# Minibinder variants against an ANTAR domain-containing protein

The target is an ANTAR domain-containing protein from Rhodospirillales.

Target sequence: MPVDPAQVFRTATDLLRRHGRLAVELAEEEVQSVARAGDLPALDLALLVLTEIERHQGRSSTPVT

Starting binder sequence: SAKLEALLENYQTLGESILDNGDFELIDDLEQAFLDIIDELEEMAEEGYDPEEVEFLKRFHRRKYRVAMNLIKEAIAKAQK

Here is the predicted structure of the unmutated complex.
């Protein structure tokens, strides 16, 4: 099932606004929680949210080695 | 693209068979399906698709595959107890 892009953006933005640098870790925890529950449609949403957060924050803070 | 959508459907079918039914013999097929998705995304970048969108999708699918493999490893471990 296609995931609603607006929901992805809104969820990622809310996590970043509320939690700042912790948003990546919280999104990772949500991915693991949903995966263990076996809710595959929710897993796609959680993964898209995590990827969007990394695009905004986690990737830009990664040093070039 | 219609090719990418077909590759995504194949990956999803394999993942569901492994995780829902315990068809662990399909794990190599799942890895190949994942690699096919990445290859198609790279071809799309060469065809002029937005590089930022291609990289977003590659990151998404790599992470999805990593999560799937962790779930599969846990399922195998449970089956061996």
């Amino acid at each position: 099932m296609p995931v609603d892009p607006a929901q992805v953006f809104r969820t990622a933005t809310d996590l970043l606004r509320r939690h700042g640098r912790l948003a990546v870790e919280l999104a990772e925890e949500e991915v693991q929680s949903v995966a263990r529950a076996g809710d595959l449609p929710a897993l796609d949403l959680a993964l898209l949210v995590l990827t969007e957060i990394e695009r905004h924050q986690g990737r830009s803070s990664t040093p070039v080695t | 693209s219609a090719k990418l959508e077909a590759l995504l459907e194949n990956y999803q079918t394999l993942g569901e068979s492994i995780l829902d039914n315990g068809d662990f013999e399909l794990i190599d097929d799942l890895e190949q399906a994942f690699l096919d998705i990445i290859d198609e995304l790279e071809e799309m970048a060469e065809e002029g698709y937005d590089p930022e969108e291609v990289e977003f999708l590659k990151r998404f699918h790599r992470r999805k595959y990593r999560v799937a493999m962790n779930l599969i490893k846990e399922a195998i471990a449970k089956a061996q107890k």

All structures here are computed models, so every effect on binding is a prediction and not a measurement.

Mutant 1. F56H replaces Phe56 on the binder's third helix, which lies against target Leu48, Thr51, Glu52 and Arg55. With this replacement, the complex is predicted to form much less readily than with the starting design. The mutant cannot be placed reliably on the target. Histidine keeps a ring but is smaller and more polar, so it probably covers the surface around target Leu48 poorly. The starting design remains the running best.

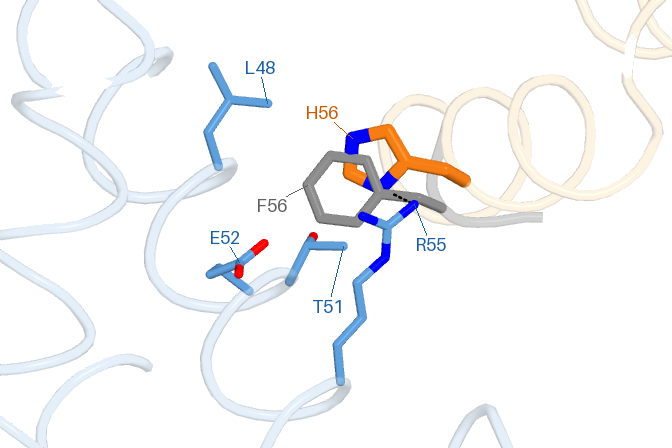
F56H beside target Leu48, Thr51, Glu52 and Arg55, with the old side chain in gray, the new one in orange and target residues in blue. Only one of the repeated predictions is pictured each time, with dashes for its possible hydrogen bonds; the text goes by what most predictions agree on, which may be fewer bonds.

Mutant 2. V67I adds a carbon to binder Val67, a helix 3 residue touching target Leu43. With V67I in place, predicted binding falls. No dependable bound arrangement emerges. Isoleucine is also hydrophobic, so the difficulty may lie in its particular branched shape. Val67 stays.

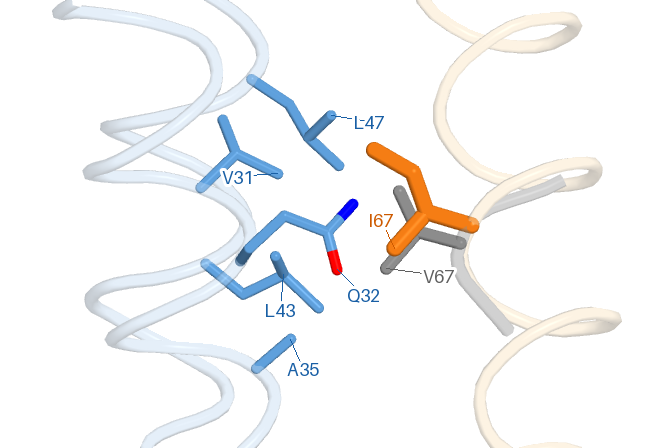
V67I with target Val31, Gln32, Ala35, Leu43 and Leu47.

Mutant 3. R63I replaces Arg63 on binder helix 3, which forms salt bridges with target Glu28 and Glu54 and rests on Leu47 and Leu50. In this mutant, modelled recognition of the target is poorer, and the binding geometry is uncertain. Isoleucine could still meet the leucines, but it cannot pair with a glutamate, which likely contributes to the loss. Arg63 stays.

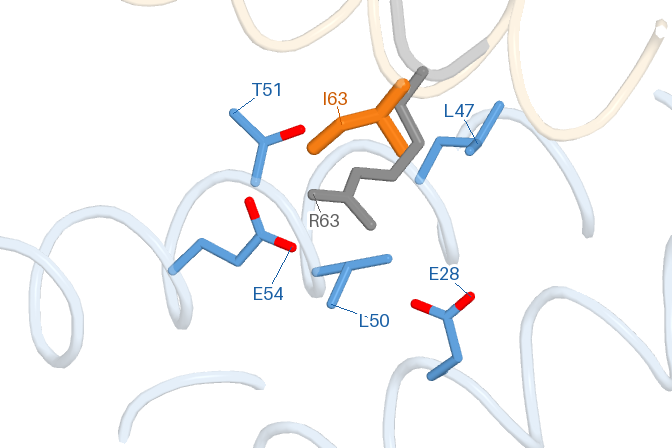
R63I with target Glu28, Leu47, Leu50, Thr51 and Glu54.

Mutant 4. L71A shortens binder Leu71, which sits late in helix 3 against target Ala35. Computed binding by this mutant surpasses that of the running best. Ala71 still touches target Ala35, and the binder shifts. On its first helix, Gln12 now meets target Leu40 and Pro41, and Glu16 also reaches Leu40. Meanwhile, binder Phe56 leaves target Glu52 and Arg55, and binder Phe60 leaves target Thr51. The smaller side chain plausibly lets the binder settle at an angle that brings helix 1 into play. L71A is carried forward.

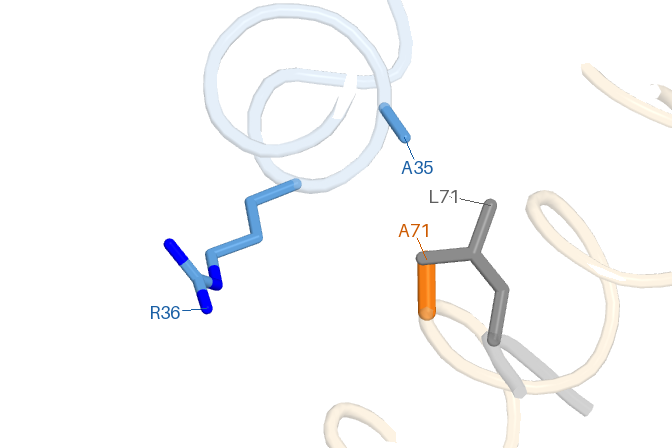
L71A with target Ala35 and Arg36.

Mutant 5. R63M changes binder Arg63, which now lies on target Leu47 and Leu50 and pairs with Glu54. Under this replacement, interaction with the target is expected to be strongly disfavoured. The model offers no trustworthy contacts for Met63. Methionine is long and flexible but, like isoleucine, uncharged, which suggests that nonpolar packing alone is insufficient here. The running best keeps Arg63.

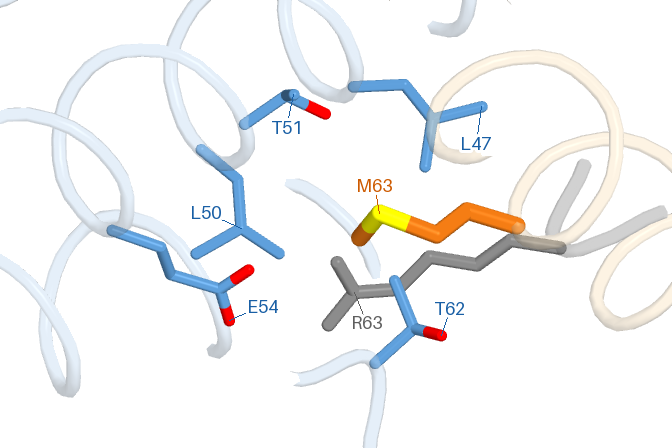
R63M with target Leu47, Leu50, Thr51, Glu54 and Thr62.

Mutant 6. F56A removes the ring of binder Phe56, which covers target Leu48 and Thr51 in the running best. Following F56A, the binder is predicted to hold the target less tightly. Ala56 makes no lasting contact, presumably because a methyl group cannot span the distance that the ring did. The replacement is dropped.

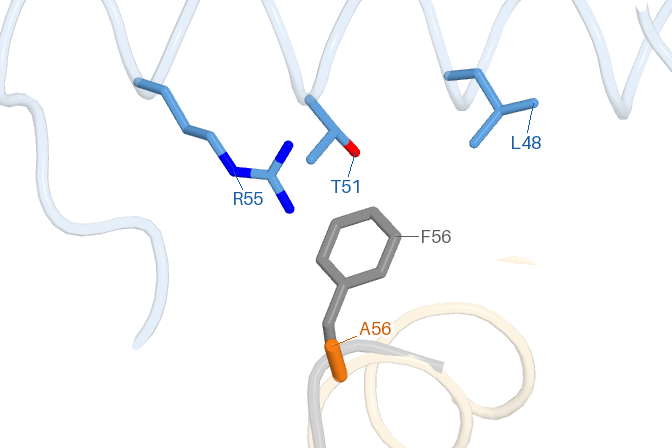
F56A with target Leu48, Thr51 and Arg55.

Mutant 7. K81Q alters Lys81, in the loop at the binder's C-terminus, where it has no persistent contact with the target. If the binder takes this replacement, the complex is predicted to form more readily. Gln81 does not engage the target either. A positive charge is removed, but the contacts do not explain the gain. K81Q joins L71A in the running best.

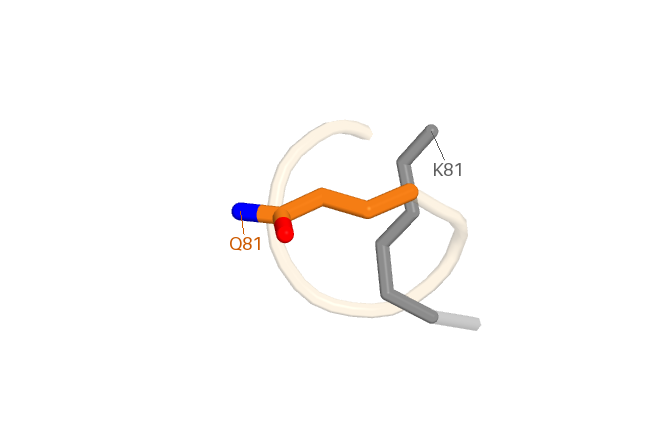
K81Q, with no target residue near enough to be drawn.

Mutant 8. E53D shortens Glu53 on binder helix 3. This residue paired with target Arg55 in the starting design but has no stable partner on the target in the running best. With E53D in place, computed binding falls sharply. Asp53 also lacks a partner, yet the binder moves. Its Phe56 regains target Glu52 and Arg55, while its Gln12 and Glu16 lose target Leu40 and its Leu19 loses target Gly38. The loss of helix 1 contacts may account for the decline. Aspartate suits helices less well than glutamate, although the contacts do not show why the binder moves. Glu53 stays.

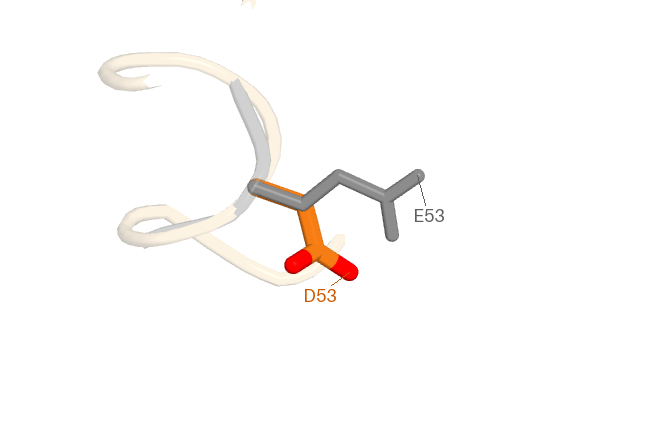
E53D, with the old binder laid onto the new pose and no target residue close enough to be drawn.

Mutant 9. F56I puts a branched aliphatic side chain in place of binder Phe56, which at this stage touches target Leu48. In the mutant, predicted recognition of the target is far poorer, and no convincing complex is obtained. Together with the histidine and alanine results, this suggests that the site suits a broad, flat, nonpolar ring, and that hydrophobicity alone is not enough. Phe56 is retained.

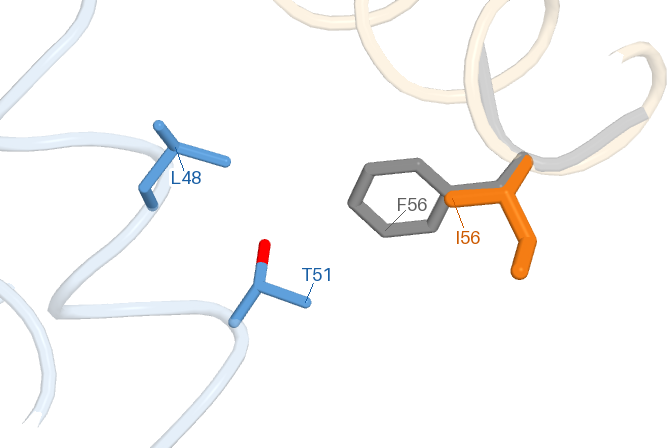
F56I laid onto the earlier design's pose, with target Leu48 and Thr51.

Mutant 10. V67F enlarges binder Val67, now in contact with target Val31 and Leu43. Modelled binding by this mutant resembles that of the running best. Phe67 keeps target Val31, gives up Leu43 and reaches Gln32 and Leu47. The ring seems to trade one patch of packing for another of similar value. Bulk alone is therefore unlikely to explain the isoleucine result, although that replacement was made in the starting design. The running best keeps Val67.

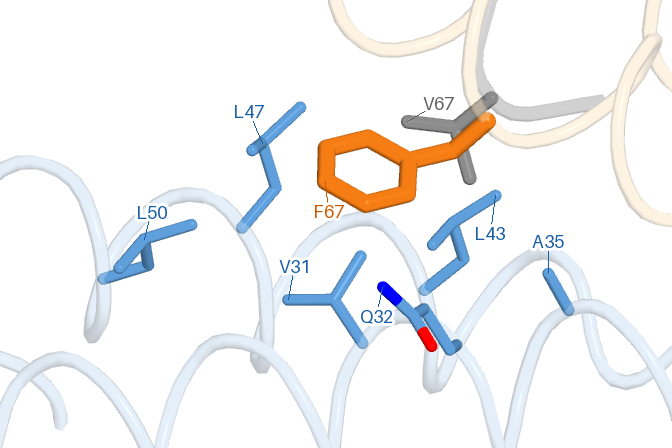
V67F with target Val31, Gln32, Ala35, Leu43, Leu47 and Leu50.

Mutant 11. K64F replaces Lys64 on binder helix 3, which runs along target Leu43 and Leu47 and forms a salt bridge with Asp44. Under K64F, the interaction is predicted to be heavily disfavoured. The binder's position on the target becomes uncertain. A phenyl ring cannot balance the aspartate's charge, and it may also fit badly where a slender chain lay. The replacement is not kept.

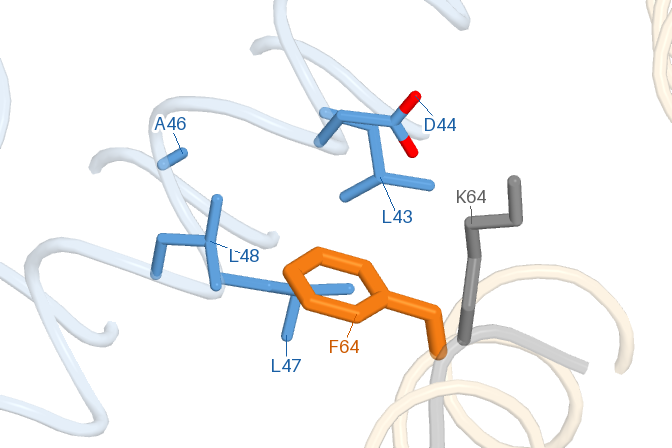
K64F laid onto the earlier design's pose, with target Leu43, Asp44, Ala46, Leu47 and Leu48.

Mutant 12. K64I exchanges the same binder lysine, with its contacts to target Leu43, Asp44 and Leu47, for a shorter, branched residue. Following K64I, the binder is expected to bind much less tightly. Again the model settles on no reliable arrangement. Isoleucine is smaller than phenylalanine, so the missing salt bridge looks a likelier shared cause than ring bulk. Lys64 stays.

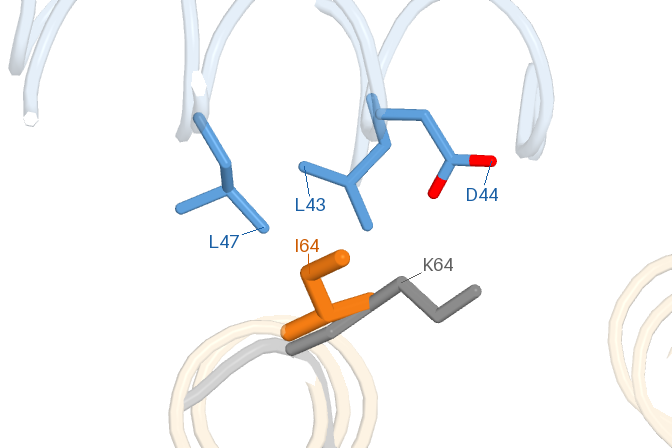
K64I laid onto the earlier design's pose, with target Leu43, Asp44 and Leu47.

Mutant 13. K64M roughly preserves the shape that binder Lys64 lays across target Leu43 and Leu47, without the amine that pairs with Asp44. If the binder undergoes K64M, the complex is predicted to form far less readily. No contacts can be assigned with confidence. Since even this close mimic of lysine's shape does not substitute, the positive charge is probably what matters. The running best is unchanged.

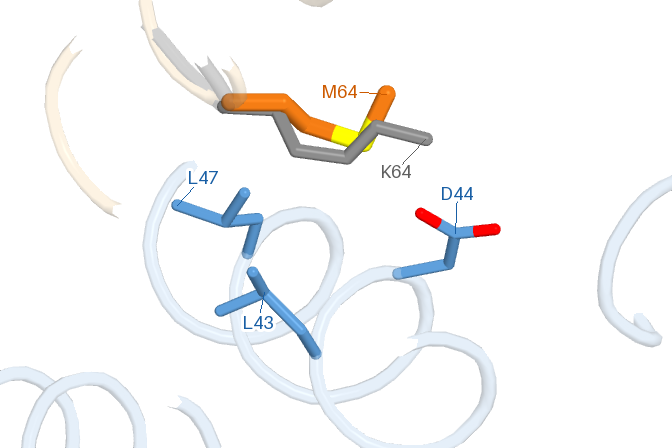
K64M laid onto the earlier design's pose, with target Leu43, Asp44 and Leu47.

Mutant 14. F60V shrinks Phe60, which sits in the middle of binder helix 3 against target Asp44, Leu47 and Leu48. With F60V in place, predicted binding drops steeply, and the mutant has no well-defined position on the target. Valine is likely too short to cover the leucines as the ring does. Phe60 stays.

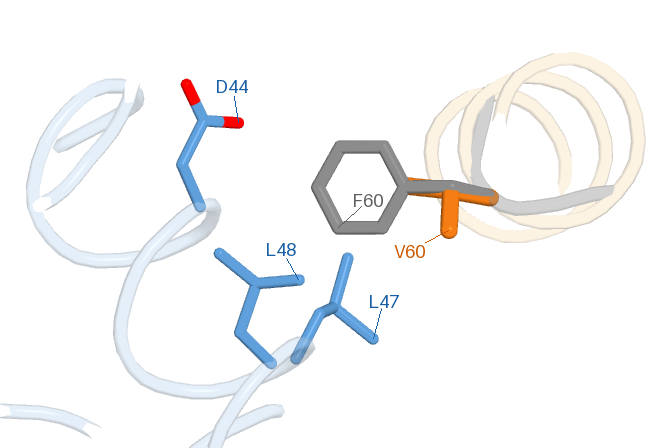
F60V laid onto the earlier design's pose, with target Asp44, Leu47 and Leu48.

Mutant 15. V67E introduces a negative charge where binder Val67 meets target Val31 and Leu43. In this mutant, computed recognition of the target is much poorer. The binder adopts a different placement, in which Glu67 has no sustained contact with the target. Burying a carboxylate against nonpolar side chains is costly, which may drive the rearrangement. The replacement is dropped.

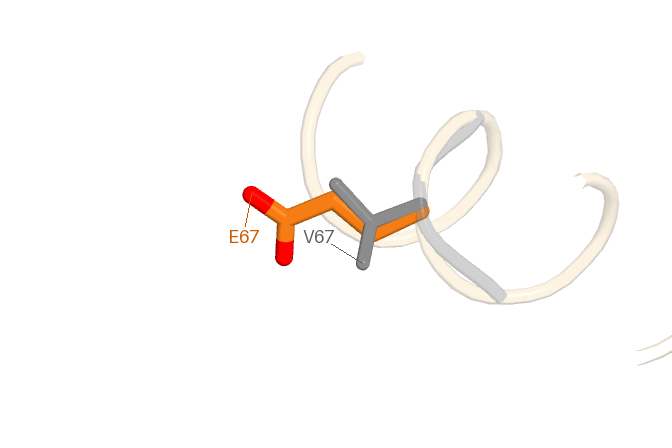
V67E, with the old binder laid onto the new pose and no target residue close enough to be drawn.

Mutant 16. F60M substitutes a flexible chain for the ring of binder Phe60, which contacts target Asp44, Leu47 and Leu48. Predicted binding by this mutant trails that of the running best by a wide margin. Its bound geometry is unresolved. Methionine reaches farther than valine and is also nonpolar, so the ring's breadth and rigidity appear to matter beyond reach alone. Phe60 is retained.

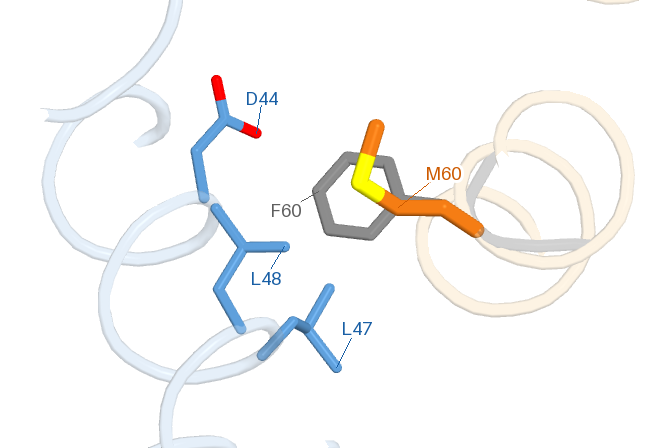
F60M laid onto the earlier design's pose, with target Asp44, Leu47 and Leu48.

Mutant 17. A68V enlarges Ala68 on binder helix 3, a residue with no consistent target contact. Under A68V, interaction with the target is predicted to be favoured. Val68 just grazes target Leu40 and Leu43. It may fill a little space beside these leucines, though such light contact supports only a tentative explanation. A68V is carried forward.

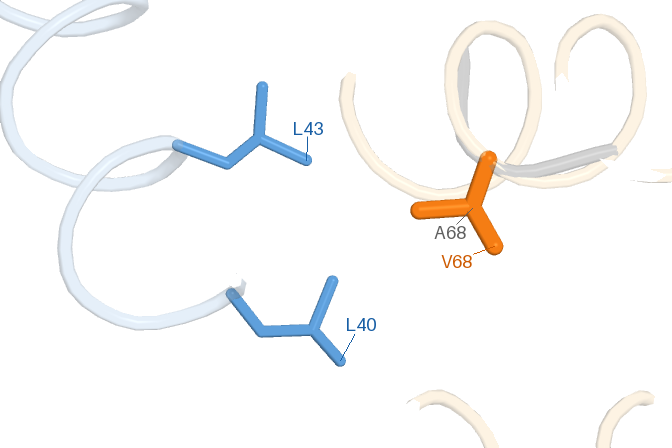
A68V with target Leu40 and Leu43.

The best design overall combines A68V, L71A and K81Q. It is predicted to bind far better than the starting design, and its interface is modelled with confidence.

Final binder sequence: SAKLEALLENYQTLGESILDNGDFELIDDLEQAFLDIIDELEEMAEEGYDPEEVEFLKRFHRRKYRVVMNAIKEAIAKAQQ

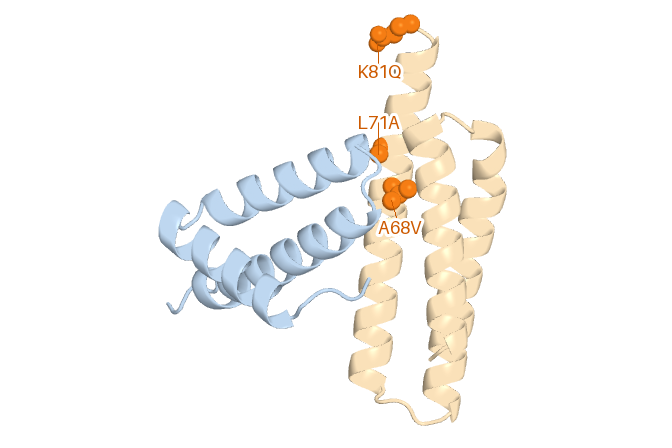
The whole final complex, with the target in pale blue, the binder in pale orange and the side chains that differ from the start as orange spheres.

Against this target, the predictions favour a binder helix that covers a leucine-rich surface and pairs with the charges along its edges. Binder positions 56 and 60 do best as phenylalanine, the first over target Leu48 and Thr51 and the second over Asp44, Leu47 and Leu48. Positions 63 and 64 call for long, positively charged side chains that lie on the leucines, with Arg63 reaching target Glu54 and Lys64 reaching target Asp44. Binder Glu74 adds a salt bridge to target Arg36, though its contribution is untested.

Farther along the binder helix, the models favour valine or phenylalanine at 67, valine over alanine at 68, and alanine over leucine at 71, opposite target Ala35. They also favour a placement in which binder Gln12, Glu16 and Leu19 meet the target around Gly38, Leu40 and Pro41. Glutamine is preferred at binder position 81, for no reason visible at the interface. The changes to avoid in the binder, according to these predictions, are losing either phenyl ring, neutralising position 63 or 64, placing glutamate or isoleucine at 67, and shortening Glu53 to aspartate.